# Variants of an antibody Fv against a pyridoxamine 5'-phosphate oxidase domain

The starting design was an antibody Fv seated against a mostly helical surface of a pyridoxamine 5'-phosphate oxidase N-terminal domain-containing protein.

Starting design: VH: QVQLVQSGAEVKKPGASVKVSCKASGYTLTLLANHWVRQAPGQGLEWMGWILPAYGLTNYAQKVQGRVTMTADTSTSTAYMDLRSLRSDDTAVYYCAREIFPSAMSVWGQGTTVTVSS VL: DIVMTQTPLSLSVTPGQPASISCKSSQSLLDIGGDTSLYWYLQKPGQPPQLLIYEVSNRASGVPDRFSGSGSGTDFTLKISRVEAEDVGIYYCMQNLNFVLTFGQGTKVEIK

Target: MDAWTALGEGKYLLVTTFKRDGTPVATPVWVAVDGTDLVFWTVRDSWKVKRLRRDPRVEVGPSDLRGNPLGPSTAARARLLDDPTSERVRRLIQRKYGILGRLTIGGSRLRRGTKGTIGVAISQDPPPA

In silico complex, binder last:
Amino acid sequence: MDAWTALGEGKYLLVTTFKRDGTPVATPVWVAVDGTDLVFWTVRDSWKVKRLRRDPRVEVGPSDLRGNPLGPSTAARARLLDDPTSERVRRLIQRKYGILGRLTIGGSRLRRGTKGTIGVAISQDPPPA
Amino acid sequence: QVQLVQSGAEVKKPGASVKVSCKASGYTLTLLANHWVRQAPGQGLEWMGWILPAYGLTNYAQKVQGRVTMTADTSTSTAYMDLRSLRSDDTAVYYCAREIFPSAMSVWGQGTTVTVSS
Amino acid sequence: DIVMTQTPLSLSVTPGQPASISCKSSQSLLDIGGDTSLYWYLQKPGQPPQLLIYEVSNRASGVPDRFSGSGSGTDFTLKISRVEAEDVGIYYCMQNLNFVLTFGQGTKVEIK
């Protein structure tokens, strides 16, 4: 299993987004593998989504629950997904995280509705030659 | 890949208790549930409960509520099911199963026969 | 608890012929997220159960395409398009709607 895919198979992905002034903000997220992408599900009206709308650059690495890095980070690019693709990502996350996934996603939907969340895909930069 | 190995067969008298162990080898996420399911001789499957090893959070079937305790030791990747106040109708094969993609009881132990007789 | 009712409880099938197993739940298995938590398991003689179908209609890894699941709400069906000798065993439907899991009674499939 290559290093990129291993990031998606772990417990948490540390996703770093950037403020306008370049300040990094690292957030642990639940992650799944979707083909060649890493995908995560998050609150639509969150600061990380606002940052990604402006600046799709991210850094990703393995993380614990608290956001402590467990290994090196890698530069990548994120994109916000449309509603049908976000729903597919939700199912991938829910299936990966079992009962906790169902509780967390179900609770979020009761609180925010189905449109209150969004999927994000992260594409690997091309490997060096 | 993931294998679940359970403790050996047990013979018990009514009123006693039994503790069955289930050790996972290979990769498992401690955030995913460990289920216990039993099967009386010639009967169907009966779910007993689950535990989330990372948090010790449990949910038990109503029929065994009050008599069962499920625990886990994440350092040894081992789950335990303790059933107390045994009756003859607790005679069954007890299975552990792990919640692994695709979010079902996907990997099962070999089963542990518990016989309760006077 | 949600009661799961399977019919028939026993099937005797000539190899190569189809088989169909019905599973009815005492309430809808559609959850608030829009998913249906209905699963099918096969227990071959002398073995623990193994997952066949998850979330109504998705085949688990390694499950032949002669197995198919369908249904919605309270009514679900497992079909085997051509029964083979290795398909012998007891088939169970299972629900996981509210984190309290229940199985159907089981359907024993035998070869004539």

All structures and binding changes were computed predictions, not measurements. Numbering is sequential along each chain.

The heavy chain covered target Lys11, Tyr12 and the largely nonpolar stretch from Tyr97 to Leu100. The light chain shared target Ile99, reached Leu103 and Leu110, and met Arg90, Arg91, Arg95 and Arg102. Each design was built on and compared with the current lead, initially this Fv.

## Heavy-chain p.Leu32Ile and p.Glu99Tyr

These replacements greatly reduced predicted binding. In the lead, Leu32 in CDR-H1 lay against target Tyr97, while Glu99 in CDR-H3 contacted target Gly98 and hydrogen-bonded to the Ile99 backbone. Tyrosine may have fitted that polar site poorly, but the variant could not be placed reliably.

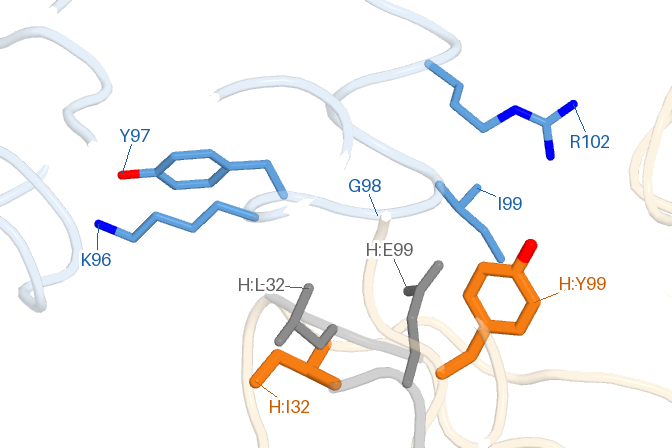
Heavy-chain p.Leu32Ile and p.Glu99Tyr overlaid on the earlier pose near target Tyr97, Gly98 and Ile99, with old side chains gray, new ones orange and target residues blue. Only one of the repeated predictions is pictured each time, with dashes for its possible hydrogen bonds; only those that persist from model to model count as bonds in the text.

## Heavy-chain p.Glu99Ala and light-chain p.Phe99Leu

The pair caused a large predicted loss, leaving the pose uncertain. Alanine lacked glutamate's hydrogen-bonding carboxylate, and leucine removed the CDR-L3 ring that had covered target Ile99, Arg102 and Leu103. Either could have been responsible.

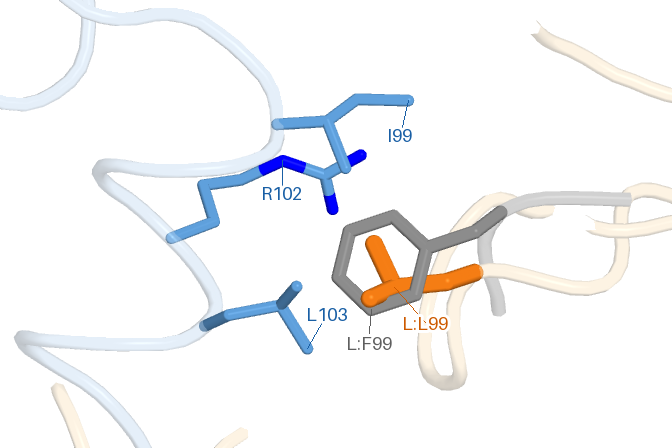
Light-chain p.Phe99Leu beside target Ile99, Arg102 and Leu103.

## Heavy-chain p.Glu99Asp and light-chain p.Asn58Glu

Predicted binding was essentially unchanged. The shorter aspartate lost the backbone hydrogen bond to target Ile99, and Glu58 in CDR-L2 only grazed target Arg95. New contacts, including a salt bridge from light-chain Asp31 to target Arg102, may have compensated. Neither replacement was kept.

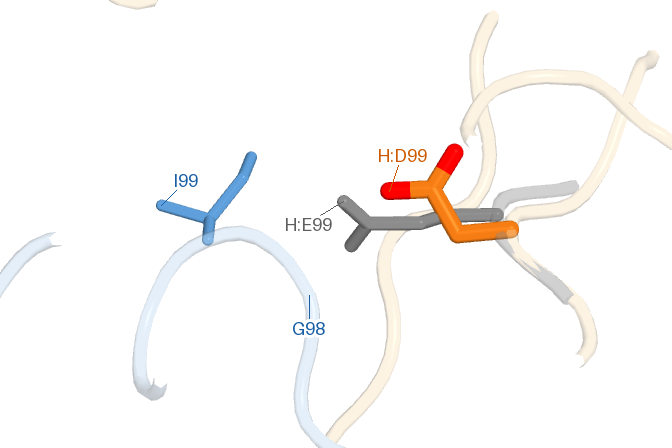
Heavy-chain p.Glu99Asp beside target Gly98 and Ile99.

## Light-chain p.Leu97Trp and p.Phe99Val

These CDR-L3 replacements were predicted to destabilize the complex. Leu97 had bonded to target Arg102 through its backbone, which tryptophan could in principle also do. Valine offered much less packing surface than phenylalanine, a plausible cause, although no dependable pose emerged.

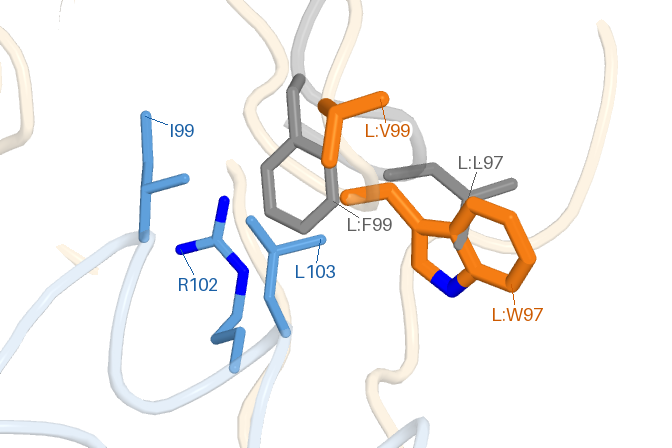
Light-chain p.Leu97Trp and p.Phe99Val near target Ile99, Arg102 and Leu103.

## Light-chain p.Asp35Lys and p.Ser37Thr

This CDR-L1 pair left predicted binding about level and was set aside. Lys35 gave up aspartate's bonds to target Arg90, Arg91 and Gln94 and approached the like-charged Arg102, which position 37 still only brushed. A new backbone bond between heavy-chain Ser103 and target Arg95 hardly explained such tolerance.

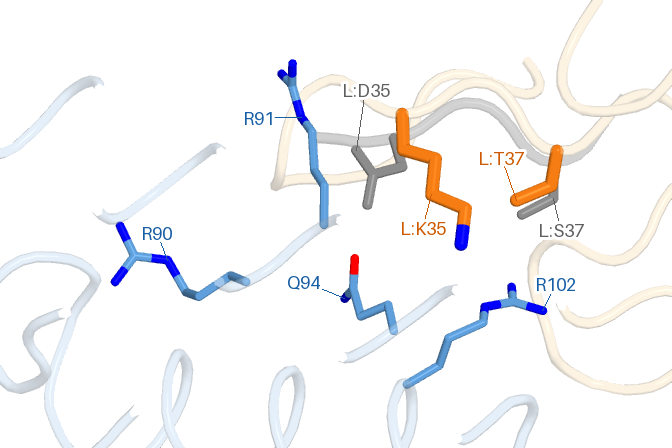
Light-chain p.Asp35Lys and p.Ser37Thr with target Arg90, Arg91, Gln94 and Arg102.

## Heavy-chain p.His35Asn and p.Ser103Tyr

Predicted binding was far weaker. His35 in CDR-H1 had merely skimmed target Ile99, and Ser103 in CDR-H3 had made no consistent contact. With the variant's placement unresolved, contacts did not explain the loss.

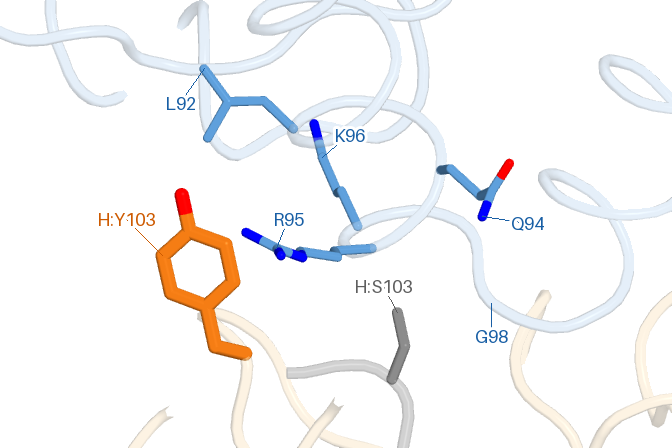
Heavy-chain p.Ser103Tyr overlaid on the earlier pose near target Gln94, Arg95 and Lys96.

## Heavy-chain p.Leu29Ser and p.Leu52Ile

Predicted binding improved, and this design became the current lead. Ile52 in CDR-H2 kept leucine's contact with target Leu100 and added Ile99, perhaps because its branching suited that nonpolar patch. Ser29 in CDR-H1 largely withdrew from target Lys11, which heavy-chain Leu31 now contacted. The two contributions could not be separated.

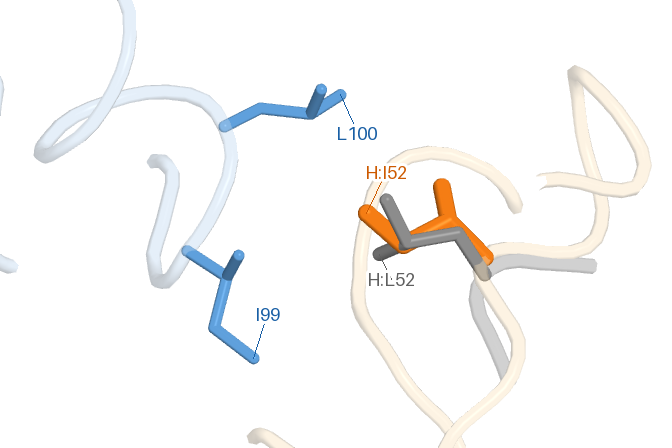
Heavy-chain p.Leu52Ile beside target Ile99 and Leu100.

## Light-chain p.Gly33Asn and p.Ser37Tyr

Together these CDR-L1 replacements gave a predicted gain, and both were carried forward. Where glycine had scarcely reached the target, Asn33 formed a backbone hydrogen bond with target Arg91 and another hydrogen bond with Arg109. Tyr37 bonded to target Arg102, as serine had in the current lead, and also packed against it. These additions apparently outweighed light-chain Asp35 losing target Arg90 and Gln94.

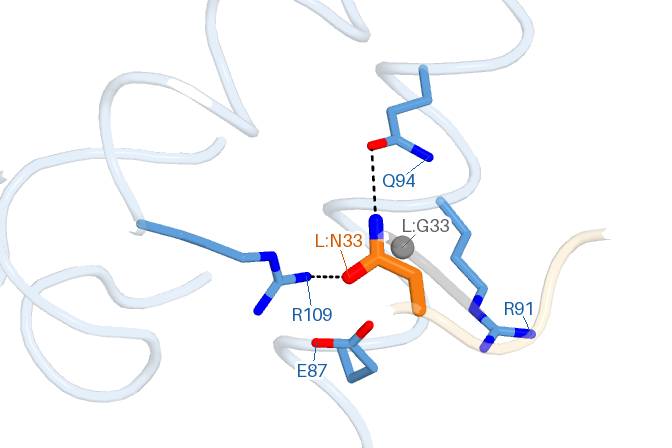
Light-chain p.Gly33Asn near target Arg91 and Arg109, with the old binder overlaid on the new pose.

## Heavy-chain p.Leu32Trp and light-chain p.Asn96Gln

A large predicted loss followed. Trp32 still met target Tyr97 and added a bond to the Lys96 backbone, while Gln96 in CDR-L3 preserved its backbone bond to target Arg102. However, heavy-chain Thr30 and Leu31 lost target Lys11, suggesting that the bulky indole displaced CDR-H1.

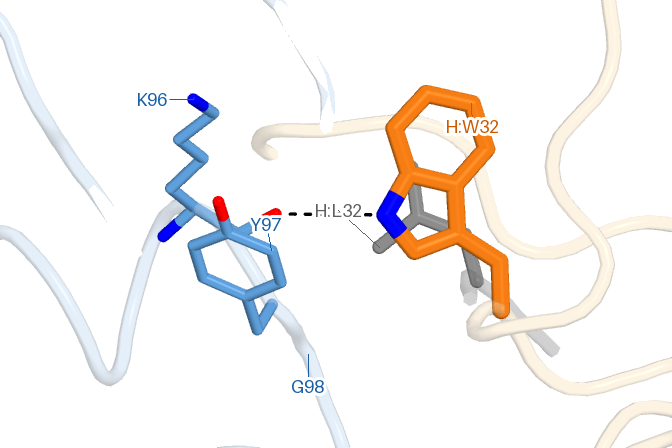
Heavy-chain p.Leu32Trp beside target Lys96, Tyr97 and Gly98.

## Heavy-chain p.Glu99Arg and light-chain p.Tyr54Phe

This pair was predicted to destabilize the complex severely. Arg99 bonded to the backbone of target Arg95 instead of Ile99, probably because its side chain donates hydrogen bonds where glutamate accepts them. It also brought positive charge to a basic surface. Framework position 54 went from no stable contact to a glancing one with target Arg95.

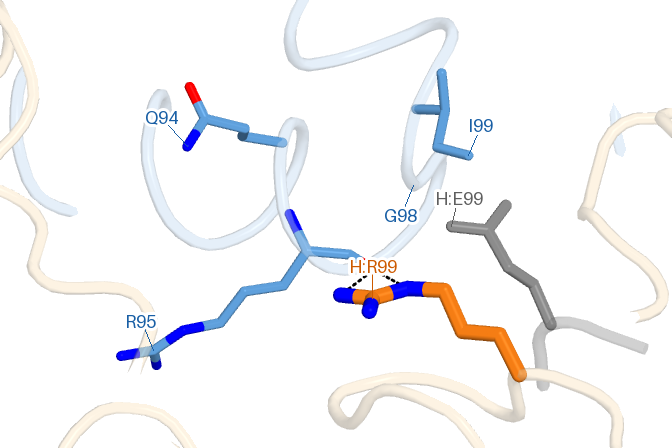
Heavy-chain p.Glu99Arg among target Gln94, Arg95, Gly98 and Ile99.

## Light-chain p.Asp35Ala and p.Phe99Tyr

Predicted binding held steady, and the current lead remained. Tyr99 preserved the aromatic packing against target Ile99, Arg102 and Leu103. Ala35 surrendered the salt bridge to target Arg91, again suggesting that this charge was dispensable.

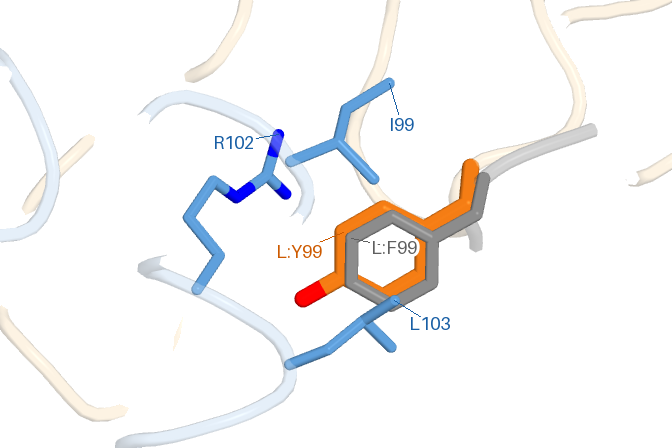
Light-chain p.Phe99Tyr beside target Ile99, Arg102 and Leu103.

## Heavy-chain p.Tyr55Val and p.Pro102Thr

Predicted binding was stronger, making this the current lead. Val55 in CDR-H2 abandoned tyrosine's contacts with target Tyr12 and Leu100. In CDR-H3, however, Thr102 formed a backbone-to-backbone hydrogen bond with target Arg95, and neighboring Ser103 bonded to target Arg102. Proline, which had made no lasting contact, lacks a backbone NH, so replacing it may have enabled this pairing. Neither replacement was tested alone.

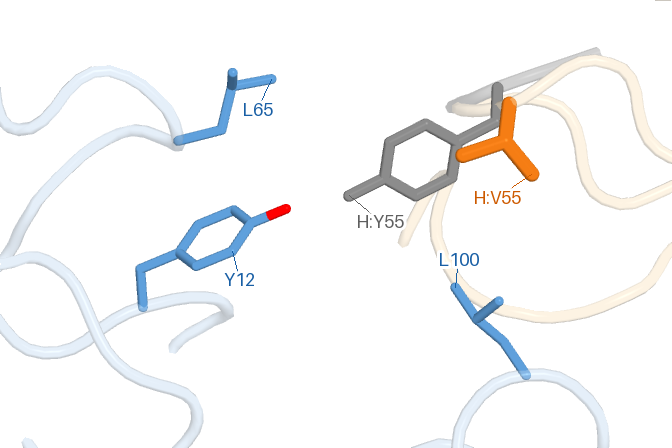
Heavy-chain p.Tyr55Val near target Tyr12, Leu65 and Leu100.

## Heavy-chain p.Leu32Phe and light-chain p.Tyr37Glu

Predicted binding fell sharply. Phe32 contacted target Lys96 as well as Tyr97, and Glu37 exchanged tyrosine's hydrogen bond for a salt bridge to target Arg102. Yet heavy-chain Thr30 again lost its bond to target Lys11. Crowding in CDR-H1 or removal of the tyrosine ring may have outweighed the additions.

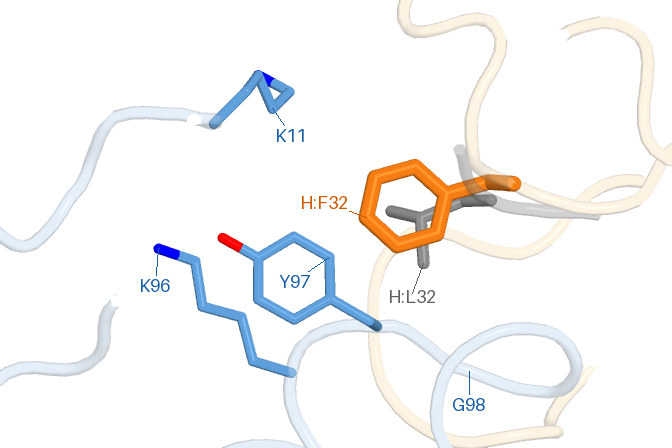
Heavy-chain p.Leu32Phe with target Lys11, Lys96 and Tyr97.

## Heavy-chain p.Trp50Met and light-chain p.Tyr37Val

These replacements produced much weaker predicted binding. Met50 in CDR-H2 barely reached target Ile99, where tryptophan had rested. Val37 touched target Arg102 but could not hydrogen-bond to it, and light-chain Asn33 lost its bonds to target Arg91 and Arg109. Either missing ring could have mattered.

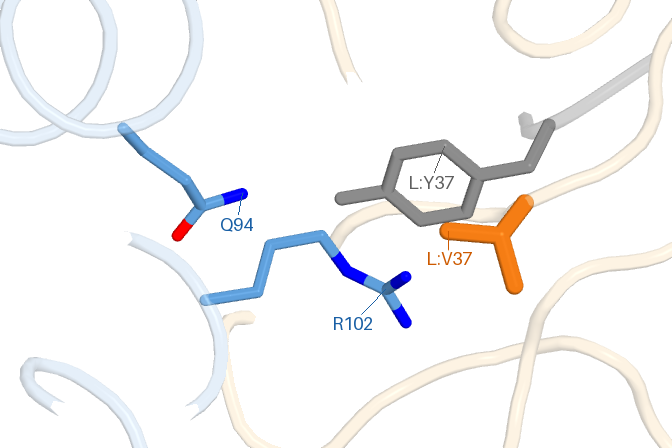
Light-chain p.Tyr37Val beside target Gln94 and Arg102.

## Heavy-chain p.Ser29Asn and p.Leu32Gln

Predicted binding was reduced. Asn29 lay against target Lys11, as serine did in the current lead. Gln32 traded packing against target Tyr97 for a bond to the Lys96 backbone, suggesting that a polar contact substituted poorly for the nonpolar one.

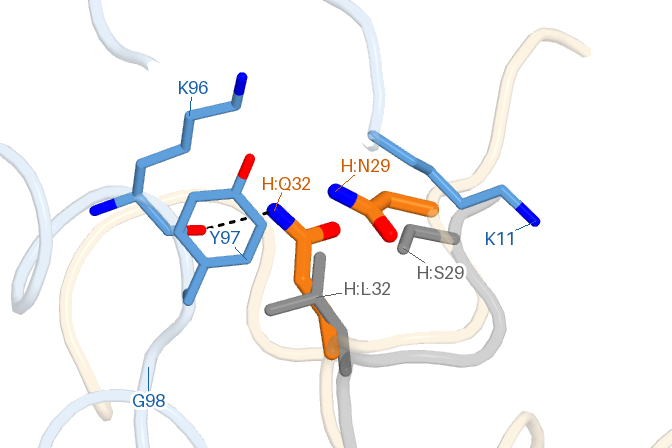
Heavy-chain p.Ser29Asn and p.Leu32Gln near target Lys11, Lys96 and Tyr97.

## Heavy-chain p.Trp50Met and p.Glu99Arg

The combination brought a large predicted loss and no trustworthy pose. Both original residues had engaged target Ile99, so changing them together may have undermined the center of the interface.

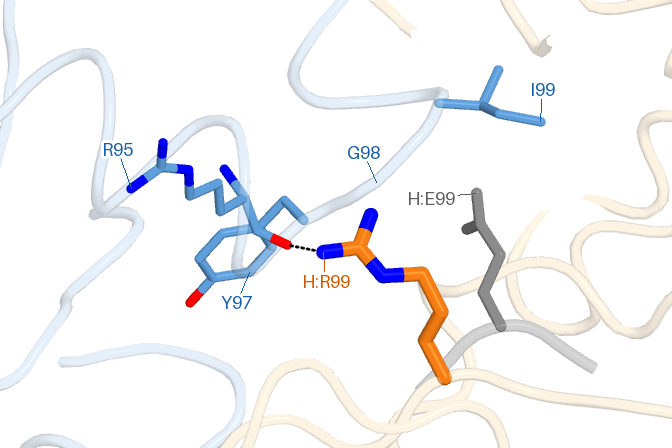
Heavy-chain p.Glu99Arg near target Arg95, Tyr97, Gly98 and Ile99.

## Heavy-chain p.Leu31Tyr and light-chain p.Phe99Leu

Predicted binding was greatly reduced. Tyr31 in CDR-H1 retained target Lys11 and Tyr97 but lost Tyr12 and Leu100, while Leu99 no longer reached target Arg102. The first site may have suited a compact side chain and the second a broad ring.

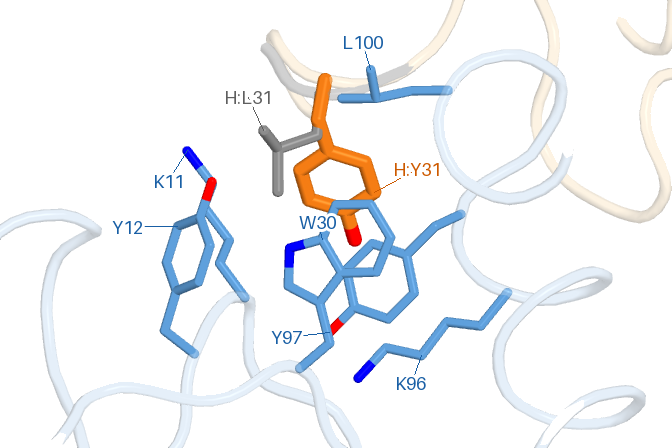
Heavy-chain p.Leu31Tyr among target Lys11, Tyr12, Tyr97 and Leu100.

## The combined replacements and the target's preferences

The highest-ranked design carried heavy-chain p.Leu29Ser, p.Leu52Ile, p.Tyr55Val and p.Pro102Thr with light-chain p.Gly33Asn and p.Ser37Tyr. Its interface was confidently modelled, and its predicted binding was far stronger than the starting design's.

Final design: VH: QVQLVQSGAEVKKPGASVKVSCKASGYTSTLLANHWVRQAPGQGLEWMGWIIPAVGLTNYAQKVQGRVTMTADTSTSTAYMDLRSLRSDDTAVYYCAREIFTSAMSVWGQGTTVTVSS VL: DIVMTQTPLSLSVTPGQPASISCKSSQSLLDINGDTYLYWYLQKPGQPPQLLIYEVSNRASGVPDRFSGSGSGTDFTLKISRVEAEDVGIYYCMQNLNFVLTFGQGTKVEIK

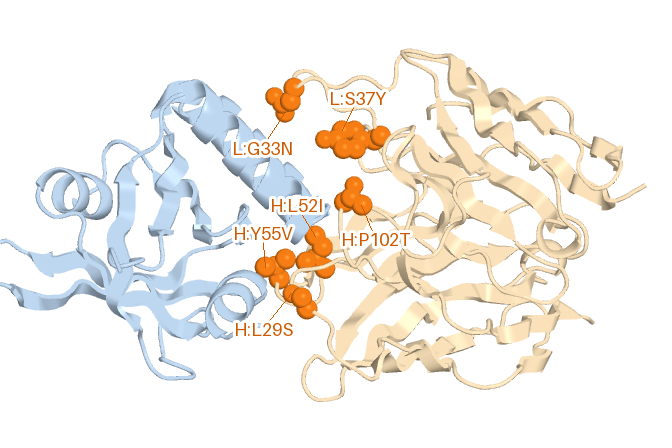
The final complex, with the target pale blue, the binder pale orange and side chains differing from the start as orange spheres.

Because replacements came in pairs, individual preferences remained inferences. The predictions favored nonpolar cover for target Tyr97, Ile99, Leu100 and Leu103: heavy-chain Leu31, Leu32, Trp50 and Ile52, with phenylalanine or tyrosine at light-chain 99. Along the target backbone, they favored an acidic residue at heavy-chain 99 and threonine, with its free backbone NH, at heavy-chain 102.

Against the target's arginines, they favored neutral hydrogen-bonding partners, light-chain Asn33 and aromatic Tyr37, whereas the charge on light-chain Asp35 appeared optional. They disfavored designs with aromatic bulk at heavy-chain 31 or 32, glutamine at heavy-chain 32, a nonacidic residue at heavy-chain 99, or loss of the rings at heavy-chain 50 and light-chain 37 and 99.